Side-chain changes in a minibinder against a Leptospira PIN domain protein

A helical tyrosine stands out at this site on the target, a PIN domain-containing protein from Leptospira, offering both a ring to pack against and a hydroxyl for hydrogen bonding. Every structure and binding effect described here is computed rather than measured.

Target sequence: MLKVLLDTNIYISAILFNGKPKVVLQDLIDEIFIGFISNEIIDEIEETLSKPKFKLPNDFIQYTISEIRSSTTIIKNKPLKEYLNLRDRDDFHILETAFSADVDFLITGDKDLLALEKIKEFRIITPDEYLRIKEELS

Starting binder, 67 residues: QKPITPEEARRKENFKAALDLLDYLIKALGLGPDEEGDPDEFEAKFTPESLKIIKQAFKDYFESMKQ

A model of the two together, with the target as the first chain:
């Protein structure tokens, strides 16, 4: 069974919009793959959804966080010594989570992460690429 | 490898229904893009009235789940 990490913005896009990220989130909820997450990513999702610009009901935000926790395996990050030129990015902890969980895929829309294409242990792909790979495996 | 319990299956379906409710409300209120959108543009489409409608809909949804 595939081991997958979604970056924070994939969750945000899946929740707010009806596109390919939502299909990835639905597959995570349905346990089509093993979804990994860290407390750092959970905190970012909650913080982002709570921003005044989205104006989402707090009950919905808390319900969403609870379901994400229930559908994922929470990993404690280990320090990542590789890719130090990326360390100052706000999303560097996502790479640390992917390494710590030994995932097969990191799913993101971030062009700088996608430009890495493959880190030694895992691939960095878009939601569209995930859906194409899923179709080929079926 | 454990089978999903009936309670777990219901919980998953309820959450997916909540996501569908949000999508329905966004579209019904004319707030969302026709395609995957930029989260930074999202705020420009909410009004105090549309937000009140969304909050009431979720309040009613969560109350119905208690019954």
């Amino acid at each position: 069974m595939l081991k997958v990490l979604l970056d924070t913005n994939i969750y945000i896009s899946a929740i707010l919009f009806n596109g390919k990220p939502k299909v990835v989130l639905q597959d995570l909820i349905d346990e089509i793959f093993i979804g990994f997450i860290s407390n750092e990513i959970i905190d970012e999702i909650e913080e982002t959804l709570s921003k005044p610009k989205f104006k989402l009901p707090n009950d919905f935000i808390q319900y969403t966080i609870s379901e994400i926790r229930s559908s994922t395996t929470i990993i404690k990050n280990k320090p990542l010594k590789e890719y130090l030129n990326l360390r100052d990015r706000d999303d560097f902890h996502i790479l640390e989570t992917a390494f710590s969980a030994d995932v097969d895929f990191l799913i993101t829309g971030d062009k700088d992460l996608l430009a890495l294409e493959k880190i030694k242990e895992f691939r960095i792909i878009t939601p569209d690429e995930y859906l194409r790979i899923k179709e080929e495996l079926s | 490898q454990k089978p999903i319990t009936p309670e777990e299956a219901r919980r998953k379906e309820n959450f997916k229904a909540a996501l569908d409710l949000l999508d329905y409300l966004i579209k019904a209120l004319g707030l969302g893009p026709d395609e995957e959108g930029d989260p930074d543009e999202f705020e420009a489409k909410f009004t105090p009235e549309s937000l009140k409608i969304i909050k009431q809909a979720f309040k009613d949804y969560f109350e119905s789940m208690k019954q």

That tyrosine is target Y63, and both binder helices touch it. The binder's first helix also runs past target I29 and the acidic D30, E31 and E67, its connecting loop lies against target F17 and F54, and its second helix covers target P57 and F60. Each mutant is built on the running best, initially the starting binder.

With E36W+F58V in place, predicted binding falls, and both changes are dropped. Binder E36 is a loop residue with no stable target contact, while F58, in the second helix, rests on target F60. Valine may be too short to replace that ring, but the mutant cannot be placed reliably on the target, and either change could be responsible.

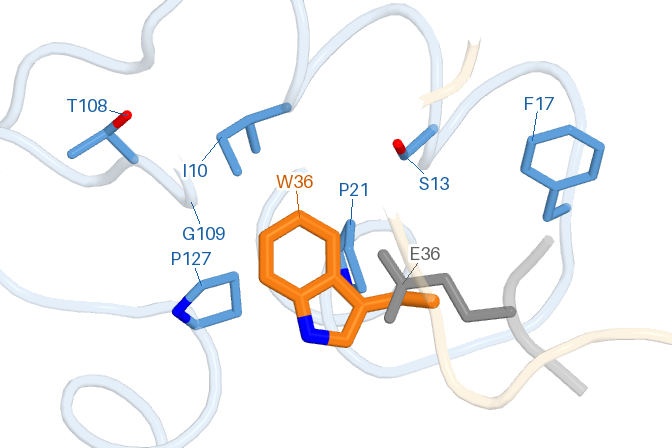
E36W near target residues including S13, F17 and P21, with the old side chain gray, the new one orange and the target's residues blue. Dashes in these pictures mark polar contacts in a single prediction; some don't hold up in repeat predictions, and the text doesn't count them.

Relative to the running best, I54V greatly strengthens the predicted association and is carried forward. This second-helix position touches target P57 before and after losing a methyl group. Elsewhere, binder F15 reaches target I68, binder L19 reaches target L25, and binder D20 forms a salt bridge with target K22, while binder L51 leaves target K55. The smaller residue may let the whole binder settle differently.

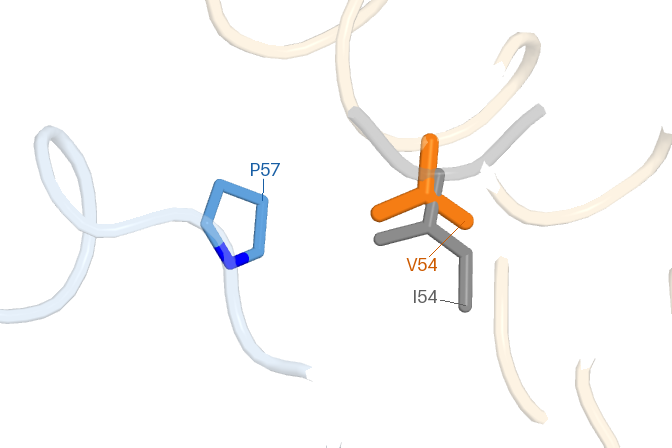
I54V beside target P57.

As long as F15N+D20N is included, the binder is expected to fall far short of the running best, so the pair is discarded. Binder F15 sits among target I29, Y63, T64, E67 and I68, a largely nonpolar cradle that a small amide should fill poorly. D20N also neutralizes the partner of target K22. No dependable pose emerges, and the two effects cannot be separated.

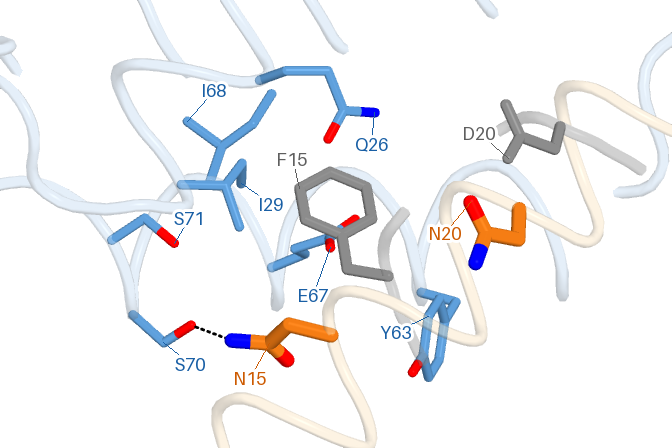
F15N+D20N with target residues including I29, Y63, E67 and I68.

With M65I, predicted binding rises, and the change is kept. Both side chains lean on target Y63 from the end of the second helix, and the backbone of binder L19 gains a hydrogen bond to target K22. Isoleucine is less flexible than methionine, so it may cost less to hold against the ring.

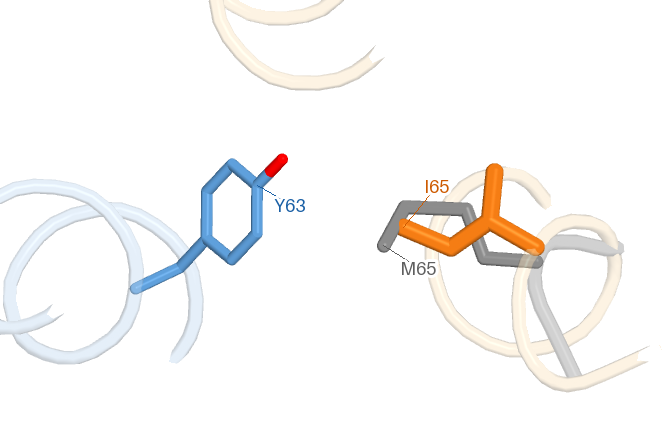
M65I beside target Y63.

Compared with the running best, D23V+A44F strengthens the modelled association, and both changes stay. Binder V23 keeps the aspartate's contact with target N18 and adds F17. In the loop, binder F44 retains the alanine's backbone hydrogen bond to target K53 and its contact with F54, then extends to target L16 and L56. Burying more hydrophobic surface plausibly outweighs the lost salt bridge from binder D20 to target K22, though neither change can claim the gain alone.

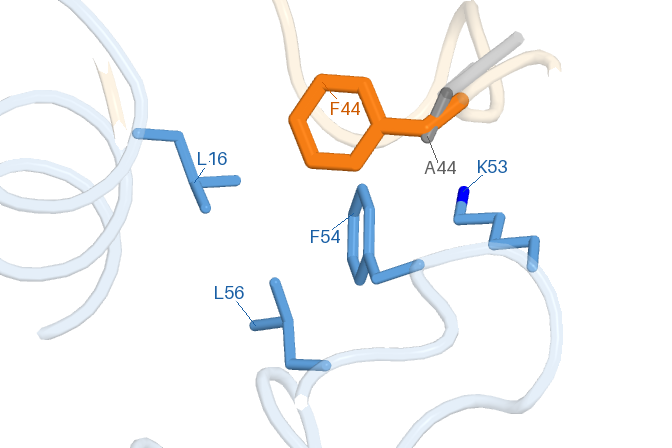
A44F among target L16, K53, F54 and L56.

Carrying K12I+V23L, the binder is predicted to track the running best closely, and neither change is taken up. Isoleucine at binder position 12 still touches target I29 but gives up the hydrogen bond to its backbone and the salt bridge to E31. Binder L23 adds contacts with target L16 and K22. The effects may cancel, or both may be small.

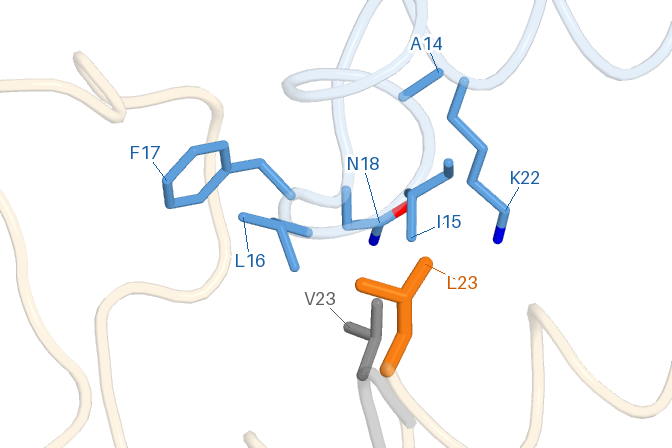
V23L near target residues including L16, F17, N18 and K22.

With F42V+F46P in place, predicted binding stays about level, so the running best stands. Binder position 42 still meets target F17 and F54, and position 46 still meets target K55. Neither loop position appears to need an aromatic ring to reach its partners.

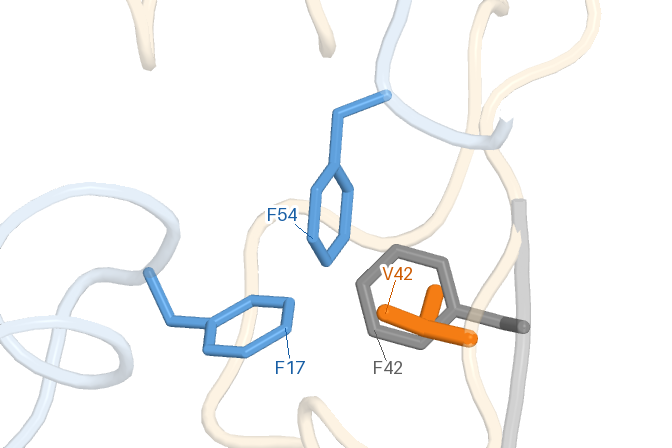
F42V beside target F17 and F54.

Against the running best, A18G+D34L weakens the predicted association and is set aside. The methyl of binder A18 rests on target Y63, whereas glycine merely grazes target F60. Binder L34 turns a faint contact with target N18 into a hydrogen bond between backbones. Glycine removes packing and tends to destabilize helices, making it the likelier culprit, although it is not tested alone.

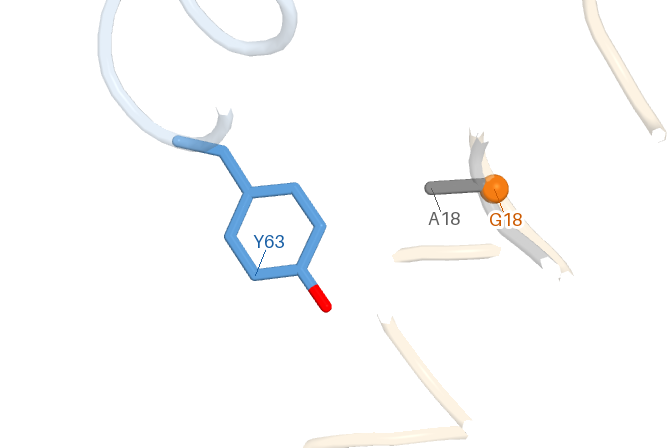
A18G beside target Y63.

As long as it has K12R+F42N, the binder is expected to roughly match the running best, which is retained. Binder R12 preserves the lysine's interactions and adds a hydrogen bond to the backbone of target D30. Binder N42 keeps target F17 but loses F54. Extra polar contact in one place may offset poorer packing in the other.

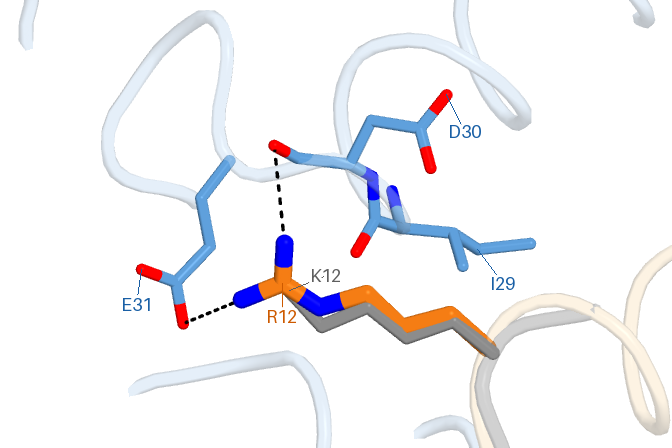
K12R with target I29, D30 and E31.

With E41D, predicted binding is essentially unchanged, and the change is left out. Neither acid makes lasting contact with the target from this loop position, so shortening the side chain while keeping its charge probably has little to disturb.

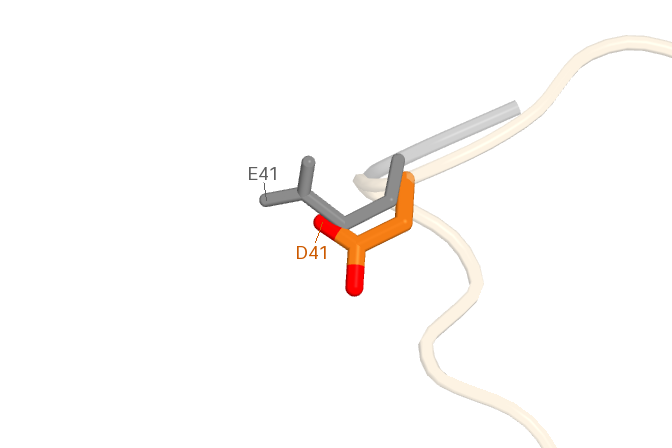
E41D, with no target residue close enough to be drawn.

Relative to the running best, F15K+V23I sharply weakens the predicted association and is rejected. There is no trustworthy pose from which to read new contacts. V23I adds only a methyl group near target F17 and N18, whereas F15K puts a charge where a ring lay against target I29 and I68. Alongside the earlier asparagine mutant, this suggests that position 15 tolerates polar replacements badly.

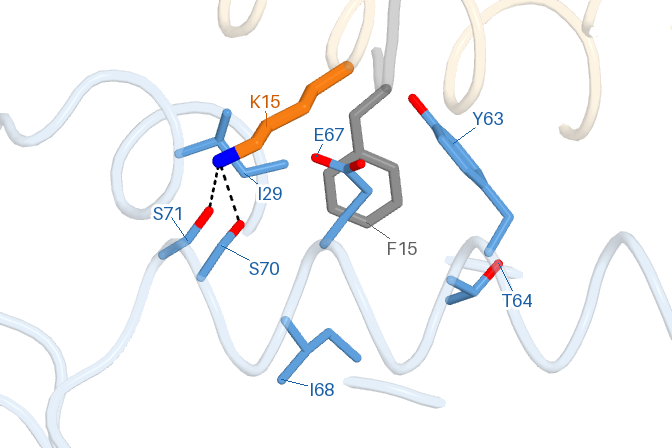
F15K among target residues including I29, Y63, E67 and I68.

When F15Y is included, the binder is predicted to underperform the running best, so phenylalanine stays. Binder Y15 keeps most of the old contacts and gains a hydrogen bond to target T64, but it loses target I68. This single change isolates the position. Accommodating the hydroxyl may shift the ring, and the new bond may not repay the cost of stripping water from it.

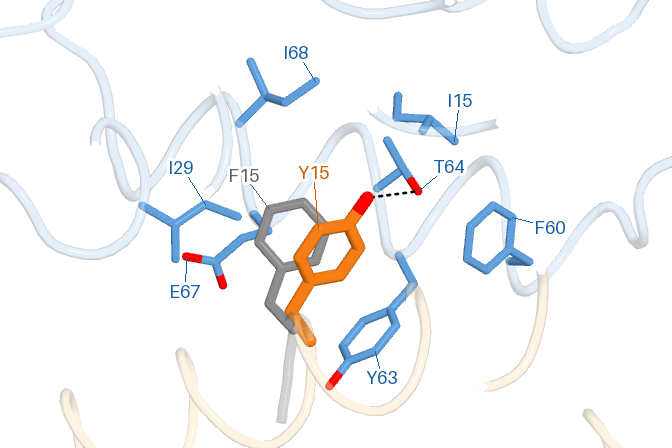
F15Y among target residues including I29, Y63, T64 and I68.

With N14F+F15M in place, computed binding falls, and neither change is kept. Binder position 14 only brushes target Y63 with either side chain. Binder M15 holds on to target Y63, T64 and E67 but loses I29, I68 and the backbone hydrogen bond to Y63. Those losses suggest that shape matters here as well as hydrophobicity, though N14F may contribute.

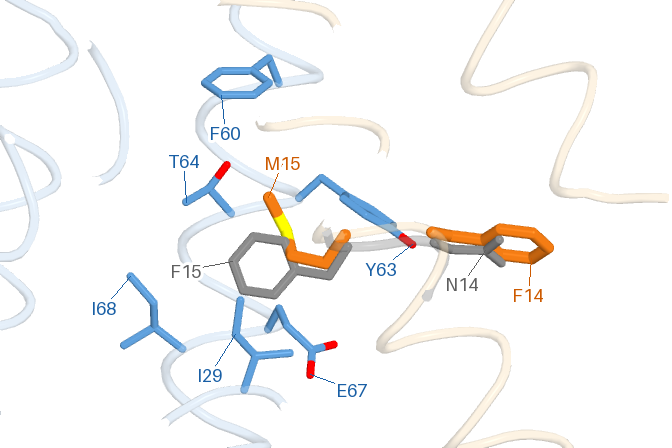
N14F+F15M with target residues including I29, F60, Y63 and I68.

Compared with the running best, K55Y+I65M weakens the modelled association and is dropped. Binder Y55 keeps the lysine's contact with target P57, adds target L56 and hydrogen-bonds to the backbone of target K55. Binder M65 still touches target Y63. These local contacts do not explain the decline, but I65M reverses an earlier favorable change and so is a reasonable suspect.

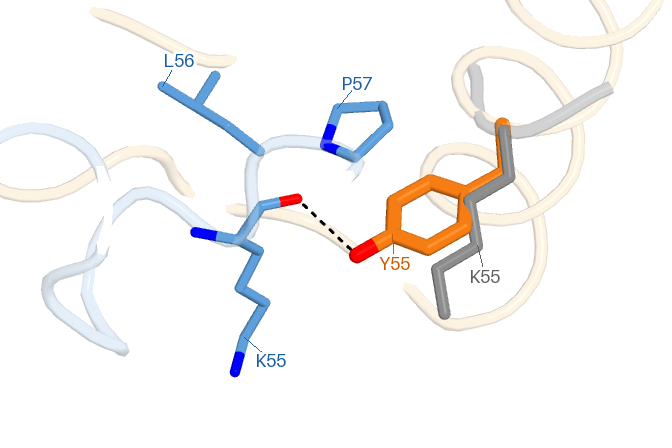
Binder K55Y beside target K55, L56 and P57.

Given F42V alone, the binder is expected to outbind the running best, and it takes over that role. Valine touches target F17 and F54 as phenylalanine does, and binder R11 loses a hydrogen bond to target S70, so the contacts offer no clear reason for the gain. The level result for F42V+F46P now suggests that the proline cancels a benefit from the valine.

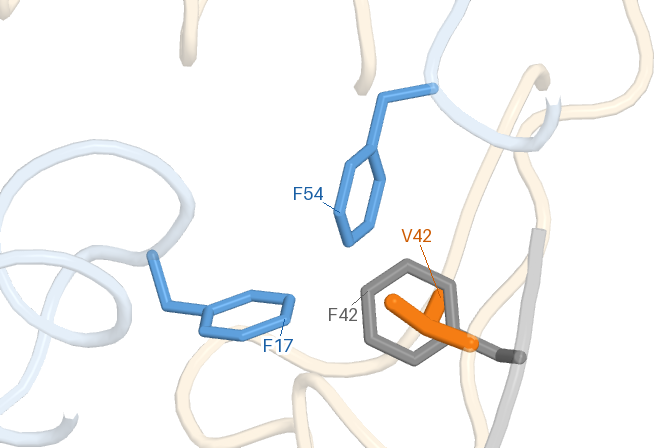
F42V with target F17 and F54.

With N14A, predicted binding holds about level, and the asparagine stays. A hydrogen bond from the backbone of binder position 14 to target Y63 gives way to a glancing contact, while binder L22 picks up target I15. The asparagine side chain seems to contribute little.

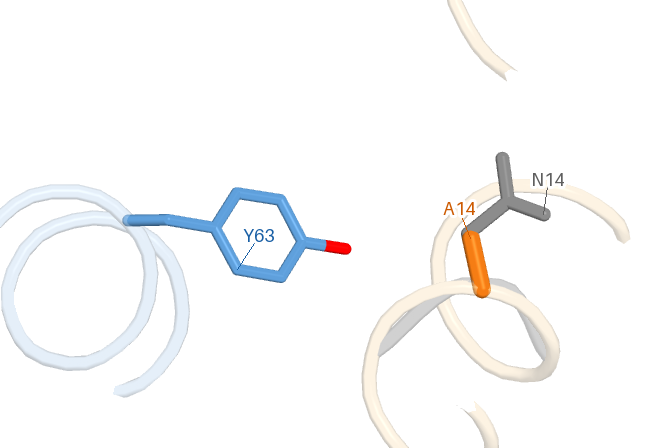
N14A beside target Y63.

Relative to the running best, L22P+P39V greatly weakens the predicted association and is discarded. Binder P22 still meets target L56 and F60, but proline lacks the amide hydrogen that a helix needs. In the loop, binder V39 keeps target I12 and the backbone hydrogen bond to K53 while losing target S13 and F17. A strained helix, a looser loop or both could account for the drop.

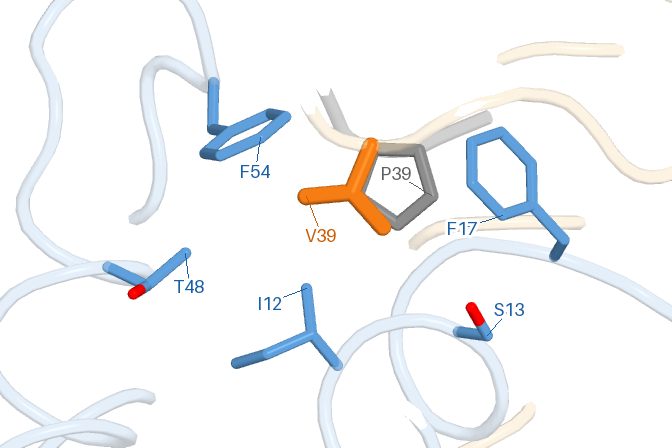
P39V near target residues including I12, S13, F17 and F54.

As long as I4F+D34V is included, the binder is predicted to outbind the running best, and both changes are carried forward. Binder I4 has no persistent target contact, whereas F4 lies against target D30 and E31. Binder position 34 goes from skimming target F17 to sharing a backbone hydrogen bond with target N18, and binder R11 regains its bond to target S70. Leucine makes the same N18 bond in an earlier, weaker-scoring predicted complex, so that bond alone is no guarantee of a gain.

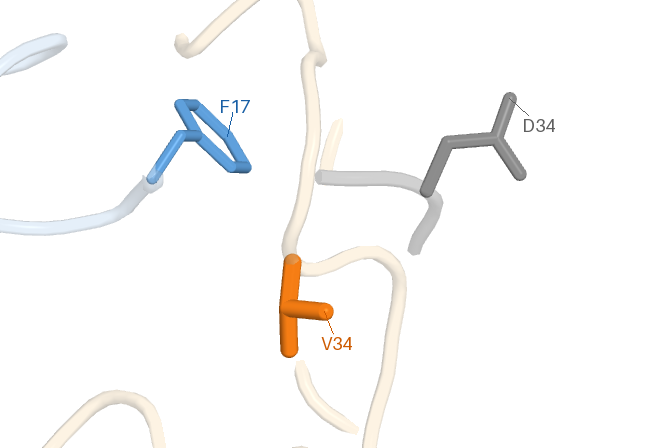
D34V near target F17, with the old binder laid onto the new pose.

With V23I alone, predicted binding stays about level, so valine remains. Isoleucine adds target L16 and K22 to the contacts with F17 and N18, much as leucine does, without evident benefit. This also points to lysine as the main problem in F15K+V23I.

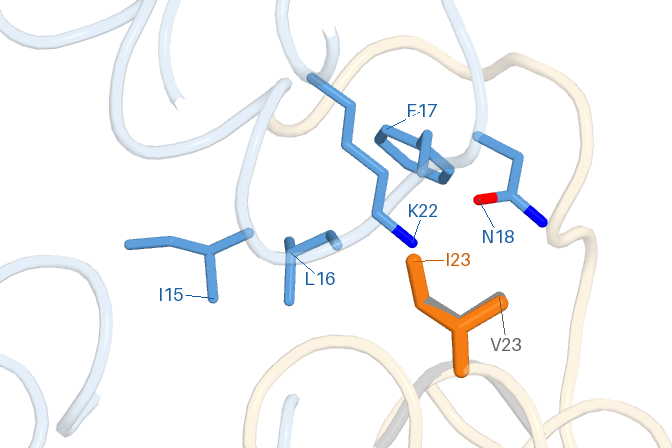
V23I with target I15, L16, F17, N18 and K22.

The overall best design is I4F+D23V+D34V+F42V+A44F+I54V+M65I. It is predicted to bind far better than the start, and its interface is modelled with confidence.

Final sequence: QKPFTPEEARRKENFKAALDLLVYLIKALGLGPVEEGDPDEVEFKFTPESLKIVKQAFKDYFESIKQ

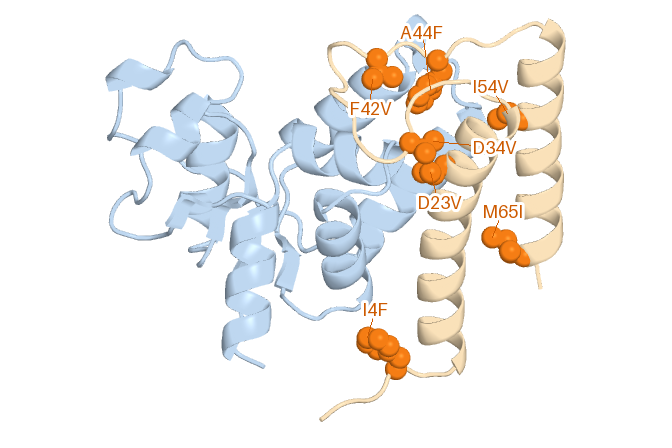
The whole final complex, with the target pale blue, the binder pale orange and the side chains that differ from the start as orange spheres.

The predictions favor a binder that covers this target's hydrophobic surface with closely fitted side chains. The clearest preference is phenylalanine at binder position 15, among target I29, T64, E67 and I68. Binder A18, F62 and I65 surround target Y63, while binder L19, L22 and F58 cover target F60. Single changes favor compact, branched residues: valine at 54 against target P57, valine at 42 against target F17, and isoleucine at 65. Binder V23 with F44, and F4 with V34, are supported as pairs. Around the edge, binder R11, K12 and K16 complement target E67, E31 and D30, although the salt bridge from position 12 appears replaceable.

The predictions argue against polar or charged residues at binder position 15, where even tyrosine costs something. On the less direct evidence of paired changes, they also disfavor methionine there, glycine or proline within the first helix, and valine in place of binder F58 or P39. Extra bulk at position 23 and trimming at 14 or 41 bring no predicted benefit.